User: How can a small protein grip a site where greasy strand side chains lie beside a glycine-rich loop that offers mostly backbone? The target is Topoisomerase I damage affected protein 2 from Rhodotorula.

Target sequence: MLSGSRSPPLSDNSHSPTAASAAASPKPRRDFNAELLRPYLKRLLGAPQITGAVWERDADVLGKRAEEMAGEVKRRMVDLEPAGYKYLCQVSVAERGPGVRGGGAGRAFLSAFWDPTSDVCVSEVYQNDSVVVTILAVAIRIQY

Starting minibinder: DPLLDGVEVERDGDDVRVRVPIPPGFDDIESADGVLVRGRLTTEMVLKRPVADPERLLKLQQYYMAAAVAVLKRLQ

Computed backbone of the complex, before any changes:
Amino acid sequence: MLSGSRSPPLSDNSHSPTAASAAASPKPRRDFNAELLRPYLKRLLGAPQITGAVWERDADVLGKRAEEMAGEVKRRMVDLEPAGYKYLCQVSVAERGPGVRGGGAGRAFLSAFWDPTSDVCVSEVYQNDSVVVTILAVAIRIQY
Amino acid sequence: DPLLDGVEVERDGDDVRVRVPIPPGFDDIESADGVLVRGRLTTEMVLKRPVADPERLLKLQQYYMAAAVAVLKRLQ
């Protein structure tokens, strides 16, 4: 079975979202390509529904949106690598408190709790004066 | 597995609910619950107060995601 490999980059640079390619030799183990997912996460968090959100008005709607975003991220991860992984995505929405440190993007890696050589974690954060929205996505390698 | 110490797992039909103990140093968490459906695990966290530091929220999220991953690998 030469097709169905877990490699997005066997295609050239113009074929990025879904990669199921055969290789001519035994394949080395490959991590999920987090670099392909991160721009998508940033795009989701940059949507007006998020960036214009006000907790007092929008909390319930943001909660429902967070659930939708988790599904959208999971679908994107499946599209990027259809086989070889199970995916988890958690999106959180929280009210922002006073005295917050800057709004830079955050990242998280879960290396201490699993096999870091085969599992990948990606995170992105949005915040404004009213809300904090986080996305944490994990690709878990399934054993052959 | 230290991450699974104190973790309560409860089945409800096709769903698996996961309750994770609050980690040391995170006294701003009220609770965290997970639901596992067809290999998809989602976690809801209840916080005692609004978030002042997003990096702390990420650390909490990372902790609960690690526990969720451990549960998922065990259930495979």
């Amino acid at each position: 079975m030469l097709s169905g490999s877990r490699s997005p980059p066997l295609s050239d640079n113009s074929h990025s979202p879904t990669a199921a390619s055969a290789a001519a030799s035994p394949k080395p183990r490959r991590d999920f390509n987090a670099e392909l997912l991160r721009p998508y996460l940033k795009r989701l968090l940059g949507a007006p529904q998020i960036t214009g959100a006000v907790w007092e008005r929008d909390a319930d709607v943001l909660g429902k949106r967070a659930e939708e975003m988790a599904g959208e991220v999971k679908r994107r991860m499946v599209d990027l690598e259809p086989a070889g992984y199970k995916y988890l995505c958690q999106v959180s929405v929280a009210e922002r408190g006073p005295g917050v440190r800057g709004g830079g993007a955050g990242r998280a890696f879960l290396s201490a709790f699993w096999d870091p050589t085969s599992d990948v974690c990606v995170s992105e954060v949005y915040q404004n004066d009213s809300v904090v929205v986080t996305i944490l996505a994990v690709a878990i390698r399934i054993q052959y | 597995d230290p991450l699974l110490d104190g973790v309560e797992v409860e089945r409800d039909g096709d769903d698996v609910r996961v309750r994770v103990p609050i980690p040391p140093g995170f006294d701003d968490i009220e609770s965290a619950d997970g639901v596992l459906v067809r290999g998809r695990l989602t976690t809801e966290m209840v916080l005692k107060r609004p978030v002042a530091d997003p990096e702390r929220l990420l650390k909490l999220q990372q902790y609960y995601m690690a526990a969720a991953v451990a549960v998922l690998k065990r259930l495979q």

Advisor: It has to cover nonpolar surface while replacing the hydrogen bonds that buried polar groups would make with water. The starting binder lays its helix across the target's strands, and the preceding loop pairs with the backbone of target E95 and G97. All structures and outcomes here are computed predictions, so experiments might show something different.

User: What does P54→A/K59→E do to the binder?

Advisor: Predicted affinity increases greatly, and this candidate becomes the running best. Binder K59 had no steady partner, whereas E59 hydrogen-bonds to the backbone of target G103, G104 and A105; a carboxylate suits exposed backbone NH groups. Earlier in the helix, A54 trades proline's contact with target V132 for V125 and adds a backbone hydrogen bond to Q127. The pose also shifts, and neither edit can take sole credit.

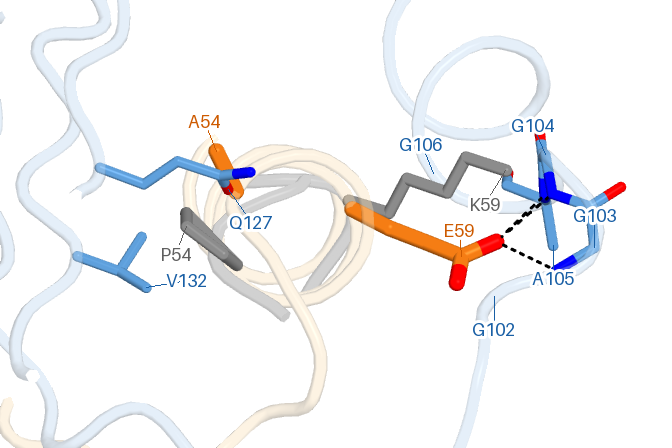
P54→A/K59→E near target G102 to G106 and Q127, with old side chains gray, new ones orange and target residues blue. Throughout, dashed lines are the polar contacts of just the one model drawn; some don't hold up in repeat predictions, and the text doesn't count them.

User: And L4→R/L47→V/Q61→Y?

Advisor: It comes out far behind in the prediction and is dropped. Binder L4 and L47 had no steady contacts, but helix residue Q61 hydrogen-bonded to target Q90, S92 and T134. A bulky tyrosine plausibly disrupts that network, though the candidate has no reliable pose to inspect.

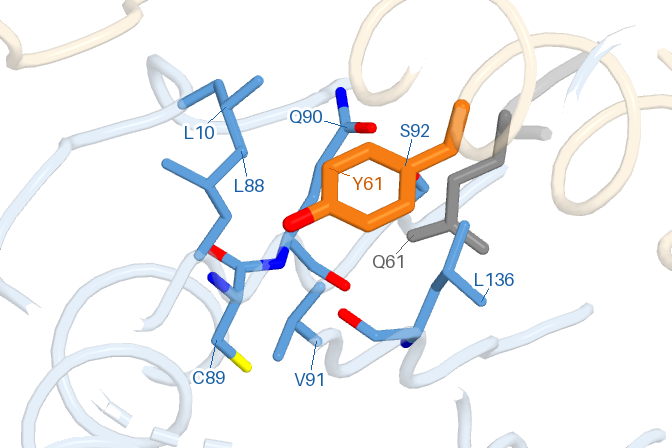
Q61→Y laid onto the earlier pose, near target Q90, S92 and L136.

User: How does A52→V/Q62→W/L72→R fare?

Advisor: Predicted affinity decreases sharply, so the running best stands. Binder V52 keeps the loop's backbone bond to target R96 but loses G99 and R101. In the helix, W62 gives up glutamine's bond to the target R107 backbone and lies against C121 and L136, while R72 loses leucine's contact with target L88. The binder shifts, and any of these losses could contribute.

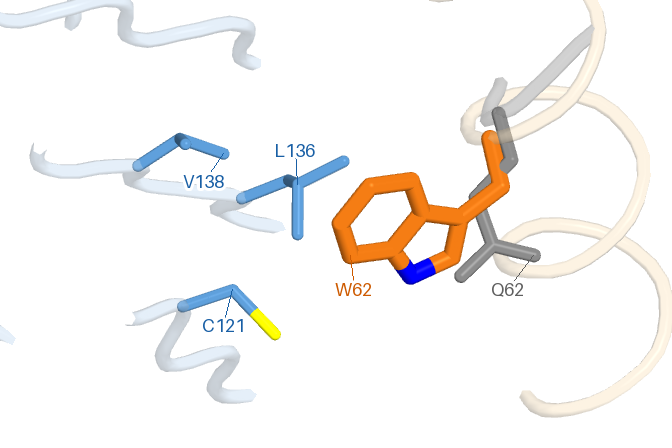
Q62→W near target C121, L136 and V138, with the old binder laid onto the new pose.

User: What about V35→T/M65→L?

Advisor: The prediction is essentially unchanged, and the edits are not kept. Binder strand position 35 has no steady contact either way. In the helix, L65 retains methionine's contacts with target L88, L136 and V138 but loses C89 and L110, suggesting that a shorter nonpolar chain covers enough of this patch.

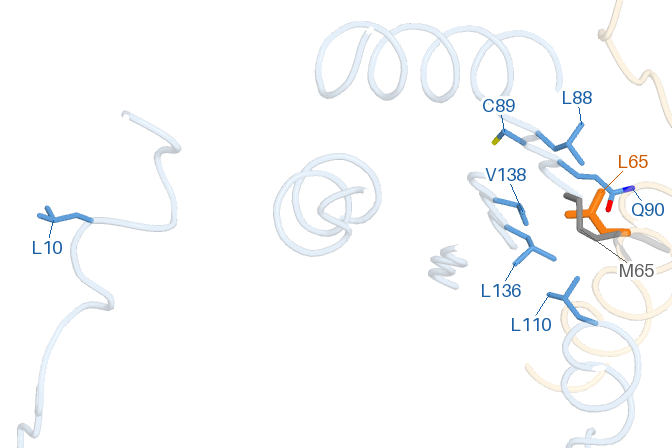
M65→L among target L88, C89, L110, L136 and V138.

User: What happens with R56→L/M65→W?

Advisor: The pair is predicted to be severely damaging and is discarded. Binder R56 lay along target V100, R101 and G102, and M65 occupied the nonpolar patch around target L88. Tryptophan may be too large where methionine and leucine fit, but no dependable pose emerges, and losing the arginine could also matter.

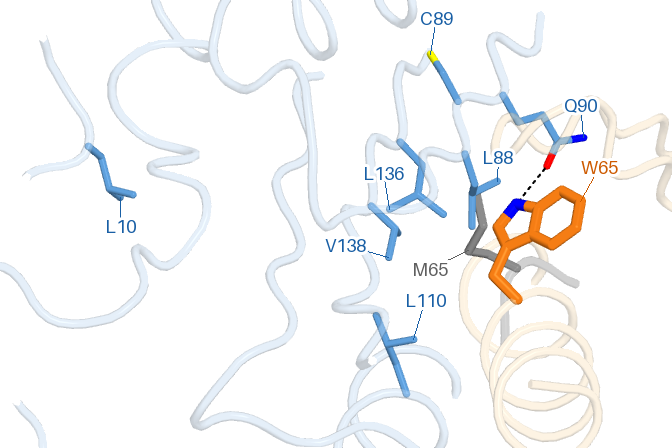
M65→W beside target L88, Q90, L110 and L136.

User: How does L47→I/A54→M compare?

Advisor: It falls far behind the running best in the prediction and is set aside. Binder I47, on a strand, only grazes target W55 and V93. M54 reaches target V100 and V132 but loses alanine's backbone bond to Q127. The pose shifts, and the binder's N-terminus leaves target F113, perhaps because a long side chain at 54 displaces the helix.

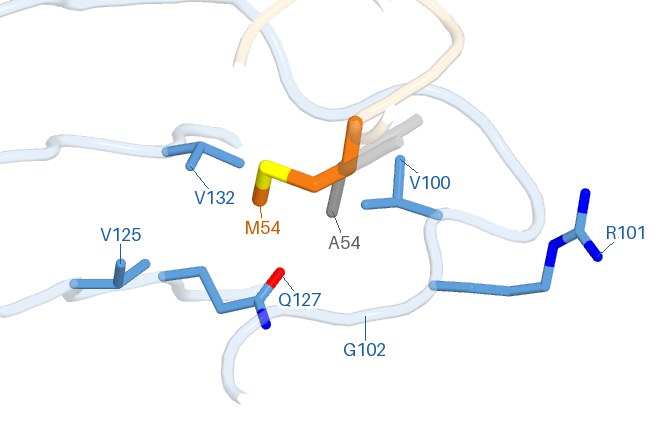
A54→M near target V100, V125, Q127 and V132, with the old binder laid onto the new pose.

User: What comes of Q62→E/A70→G?

Advisor: These helix edits are predicted to be tolerated, without enough benefit to be retained. Binder E62 keeps the bond to the target R107 backbone and adds a salt bridge to that arginine, while G70 nearly loses alanine's contact with target F113. Gain and loss may cancel, or both may be small.

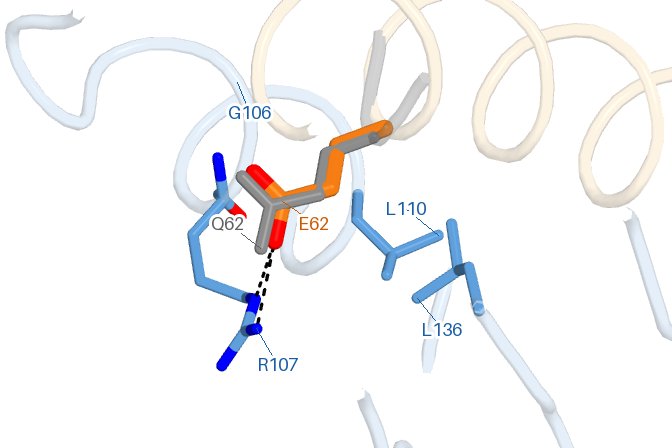
Q62→E beside target G106, R107, L110 and L136.

User: And D1→L/L72→Y?

Advisor: Predicted affinity stays about level, so the running best is unchanged. Binder L1 loses the contact aspartate made with target F113. Near the helix end, Y72 rests against target K86 and I140, whereas leucine touched L88. This edge of the interface seems to allow alternative packing.

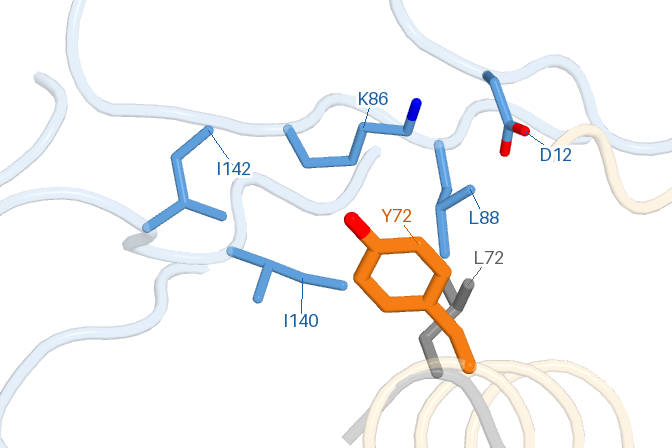
L72→Y near target K86, L88 and I140.

User: What does D1→L/D53→Y/Y63→I give?

Advisor: A large decrease in predicted affinity, so it is not adopted. Binder loop residue D53 only brushed target R96, Q127 and V132, and helix residue Y63 lay against target F109. Since D1→L appeared in a tolerated pair, suspicion falls on crowding at 53 or losing the ring at 63. Without a trustworthy pose, the contacts cannot decide.

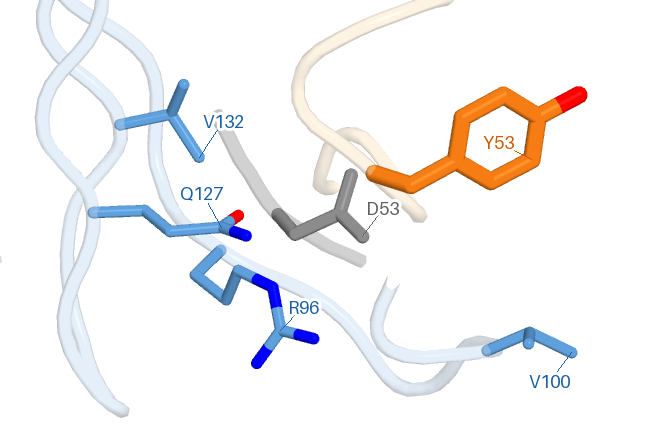
D53→Y near target R96, V100, Q127 and V132.

User: How about R56→N/E59→R?

Advisor: This candidate comes out behind in the prediction and is left out. Binder N56 only skims the target loop that arginine lay along. R59 loses glutamate's hydrogen bonds to target G103, G104 and A105 and hardly reaches G106. Like the original lysine, its positive side chain cannot accept bonds from backbone NH groups, which probably contributes.

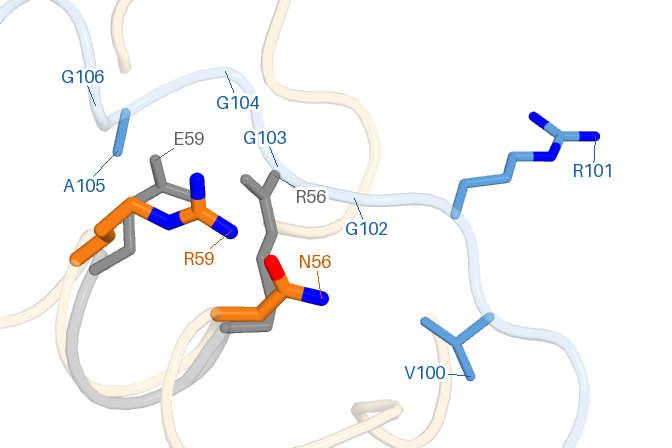
R56→N/E59→R along target V100 to G106.

User: What is the result of E44→D/A52→P/Y63→W?

Advisor: The set is predicted to be advantageous and becomes the running best. Binder P52 keeps the backbone bond to target R96 and adds V100 to its contacts with G99 and R101; proline may also stiffen the binder loop. W63 meets target F109 as tyrosine did, and binder P23 now joins it. Strand position 44 has no steady contact before or after. No edit's share is isolated.

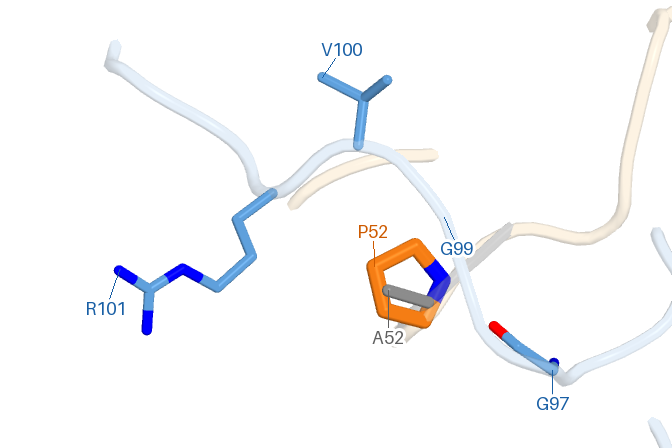
A52→P beside target G97, G99, V100 and R101.

User: And L57→F/Q61→L/Q62→I?

Advisor: Predicted affinity drops steeply, and these helix edits are discarded. Binder L57 nestled among target S92, V93, A94, V132 and T134, where phenylalanine may not fit. Leucine and isoleucine also lack the polar tips of the glutamines, which bonded to the target's strands and R107 backbone. With no credible pose, both explanations remain inferences.

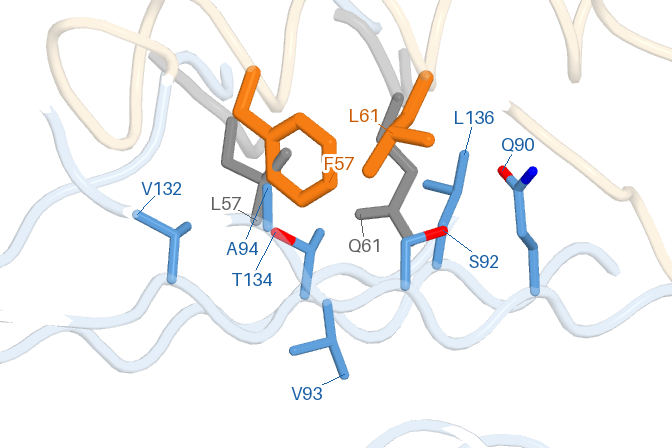
L57→F/Q61→L near target Q90, S92, V132 and T134.

User: What follows from R56→P/R74→A?

Advisor: Predicted affinity decreases, leaving the running best in place. Binder position 56 exchanges target V100 for R101, while 74 has no steady partner either way. The pose shifts, and binder P23 and F26 lose target F109. Proline may distort the early helix, although the edit is not tested alone.

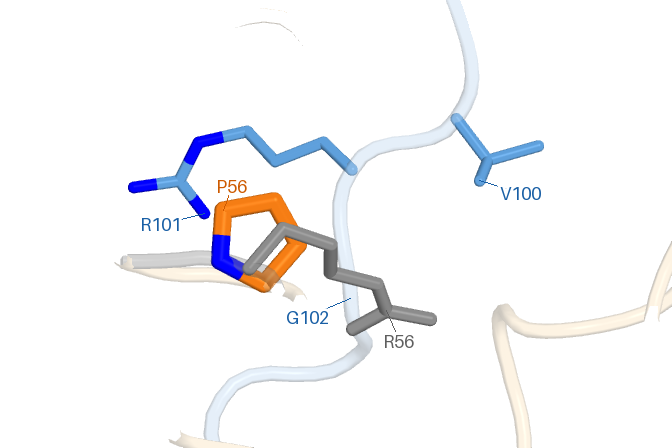
R56→P beside target V100, R101 and G102.

User: How does V51→R/K73→R do?

Advisor: It is predicted to be highly damaging and is not carried forward. Binder V51 paired its backbone with target E95 and G97 and touched V132, while helix residue K73 formed a salt bridge with target D119. A long, charged chain at 51 could upset that pairing, but the model finds no convincing placement for the candidate.

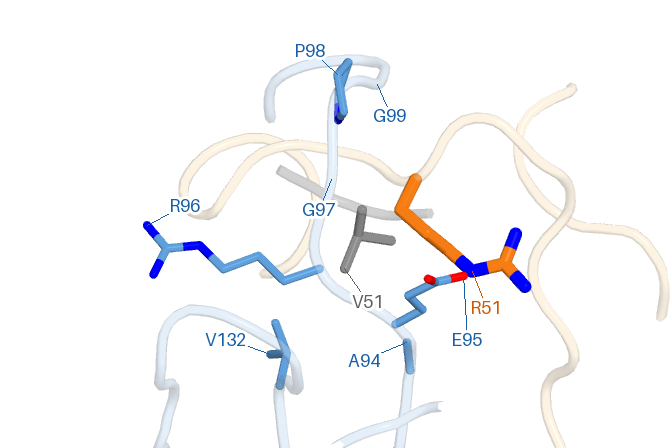
V51→R laid onto the earlier pose, near target E95, G97 and V132.

User: What about Y64→L/K73→R?

Advisor: This pair comes out ahead in the prediction and becomes the running best. In the binder helix, L64 touches target Q90, whereas tyrosine had no steady contact. R73 rests against target F113, giving up lysine's bond to that residue's backbone, the D119 salt bridge and the I140 contact. Binder A66 and V69 also gain F113, so broader packing may explain the benefit, with credit unresolved. Arginine's acceptance here suggests V51→R caused the previous setback.

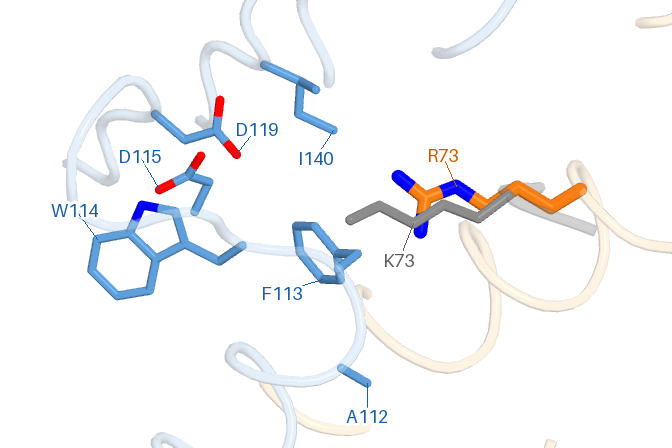
K73→R near target F113, D119 and I140.

User: How does L47→F/K48→Q/P50→E turn out?

Advisor: Predicted affinity decreases greatly, so the running best stays. Binder strand residue L47 and loop residue K48 only brushed the target, mainly near its N-terminus, but P50 lay against target E95, R96 and G97. Glutamate there would remove proline's rigidity and put a negative charge near target E95, possibly unsettling the neighboring backbone pairing. No reliable pose is available to check this, and the other edits may contribute.

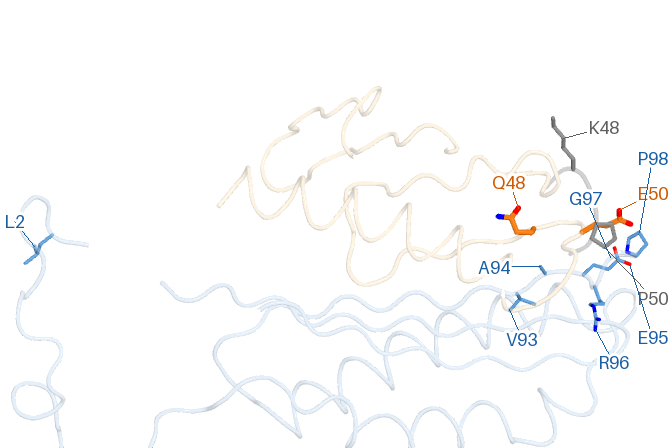
K48→Q/P50→E near target L2, E95, R96 and G97.

User: Which design is best overall?

Advisor: The one carrying E44→D/A52→P/P54→A/K59→E/Y63→W/Y64→L/K73→R. It comes out far ahead of the start in the prediction, with a confidently modelled interface.

Its sequence: DPLLDGVEVERDGDDVRVRVPIPPGFDDIESADGVLVRGRLTTDMVLKRPVPDAERLLELQQWLMAAAVAVLRRLQ

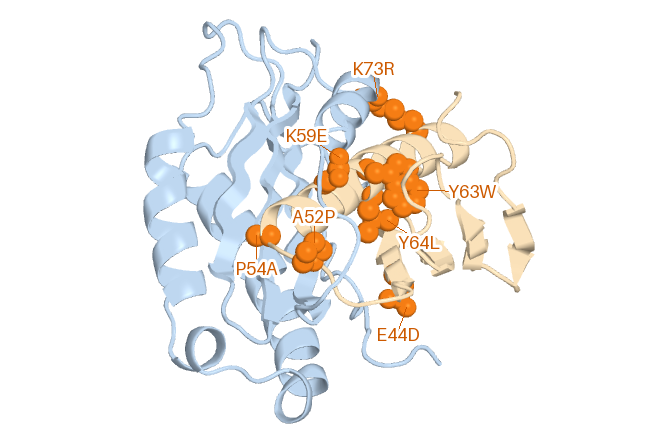
The whole final complex, with the target pale blue, the binder pale orange and side chains that differ from the start as orange spheres.

User: So what does this target want from a binder?

Advisor: The predictions favor a helix that combines nonpolar packing with well-placed polar groups. Binder L57 and M65 cover the target's strands, with leucine also tolerated at 65, while Q61 hydrogen-bonds to target Q90, S92 and T134. Glutamate at binder 59 suits the backbone of the target's glycine-rich loop, and glutamine or glutamate at 62 engages target R107.

Around the start of the binder helix, they favor compact residues: V51 for backbone pairing, proline at 50 and 52, and alanine at 54. Farther along, they favor an aromatic at 63 against target F109, leucine at 64, and binder A66, V69 and R73 against target F113.

They disfavor candidates with extra bulk at binder 53, 54, 57, 61, 62 or 65, negative charge at 50, positive charge at 51 or 59, nonpolar replacements for the two interface glutamines, or loss of R56. Because the edits came in groups, each of these preferences is an inference.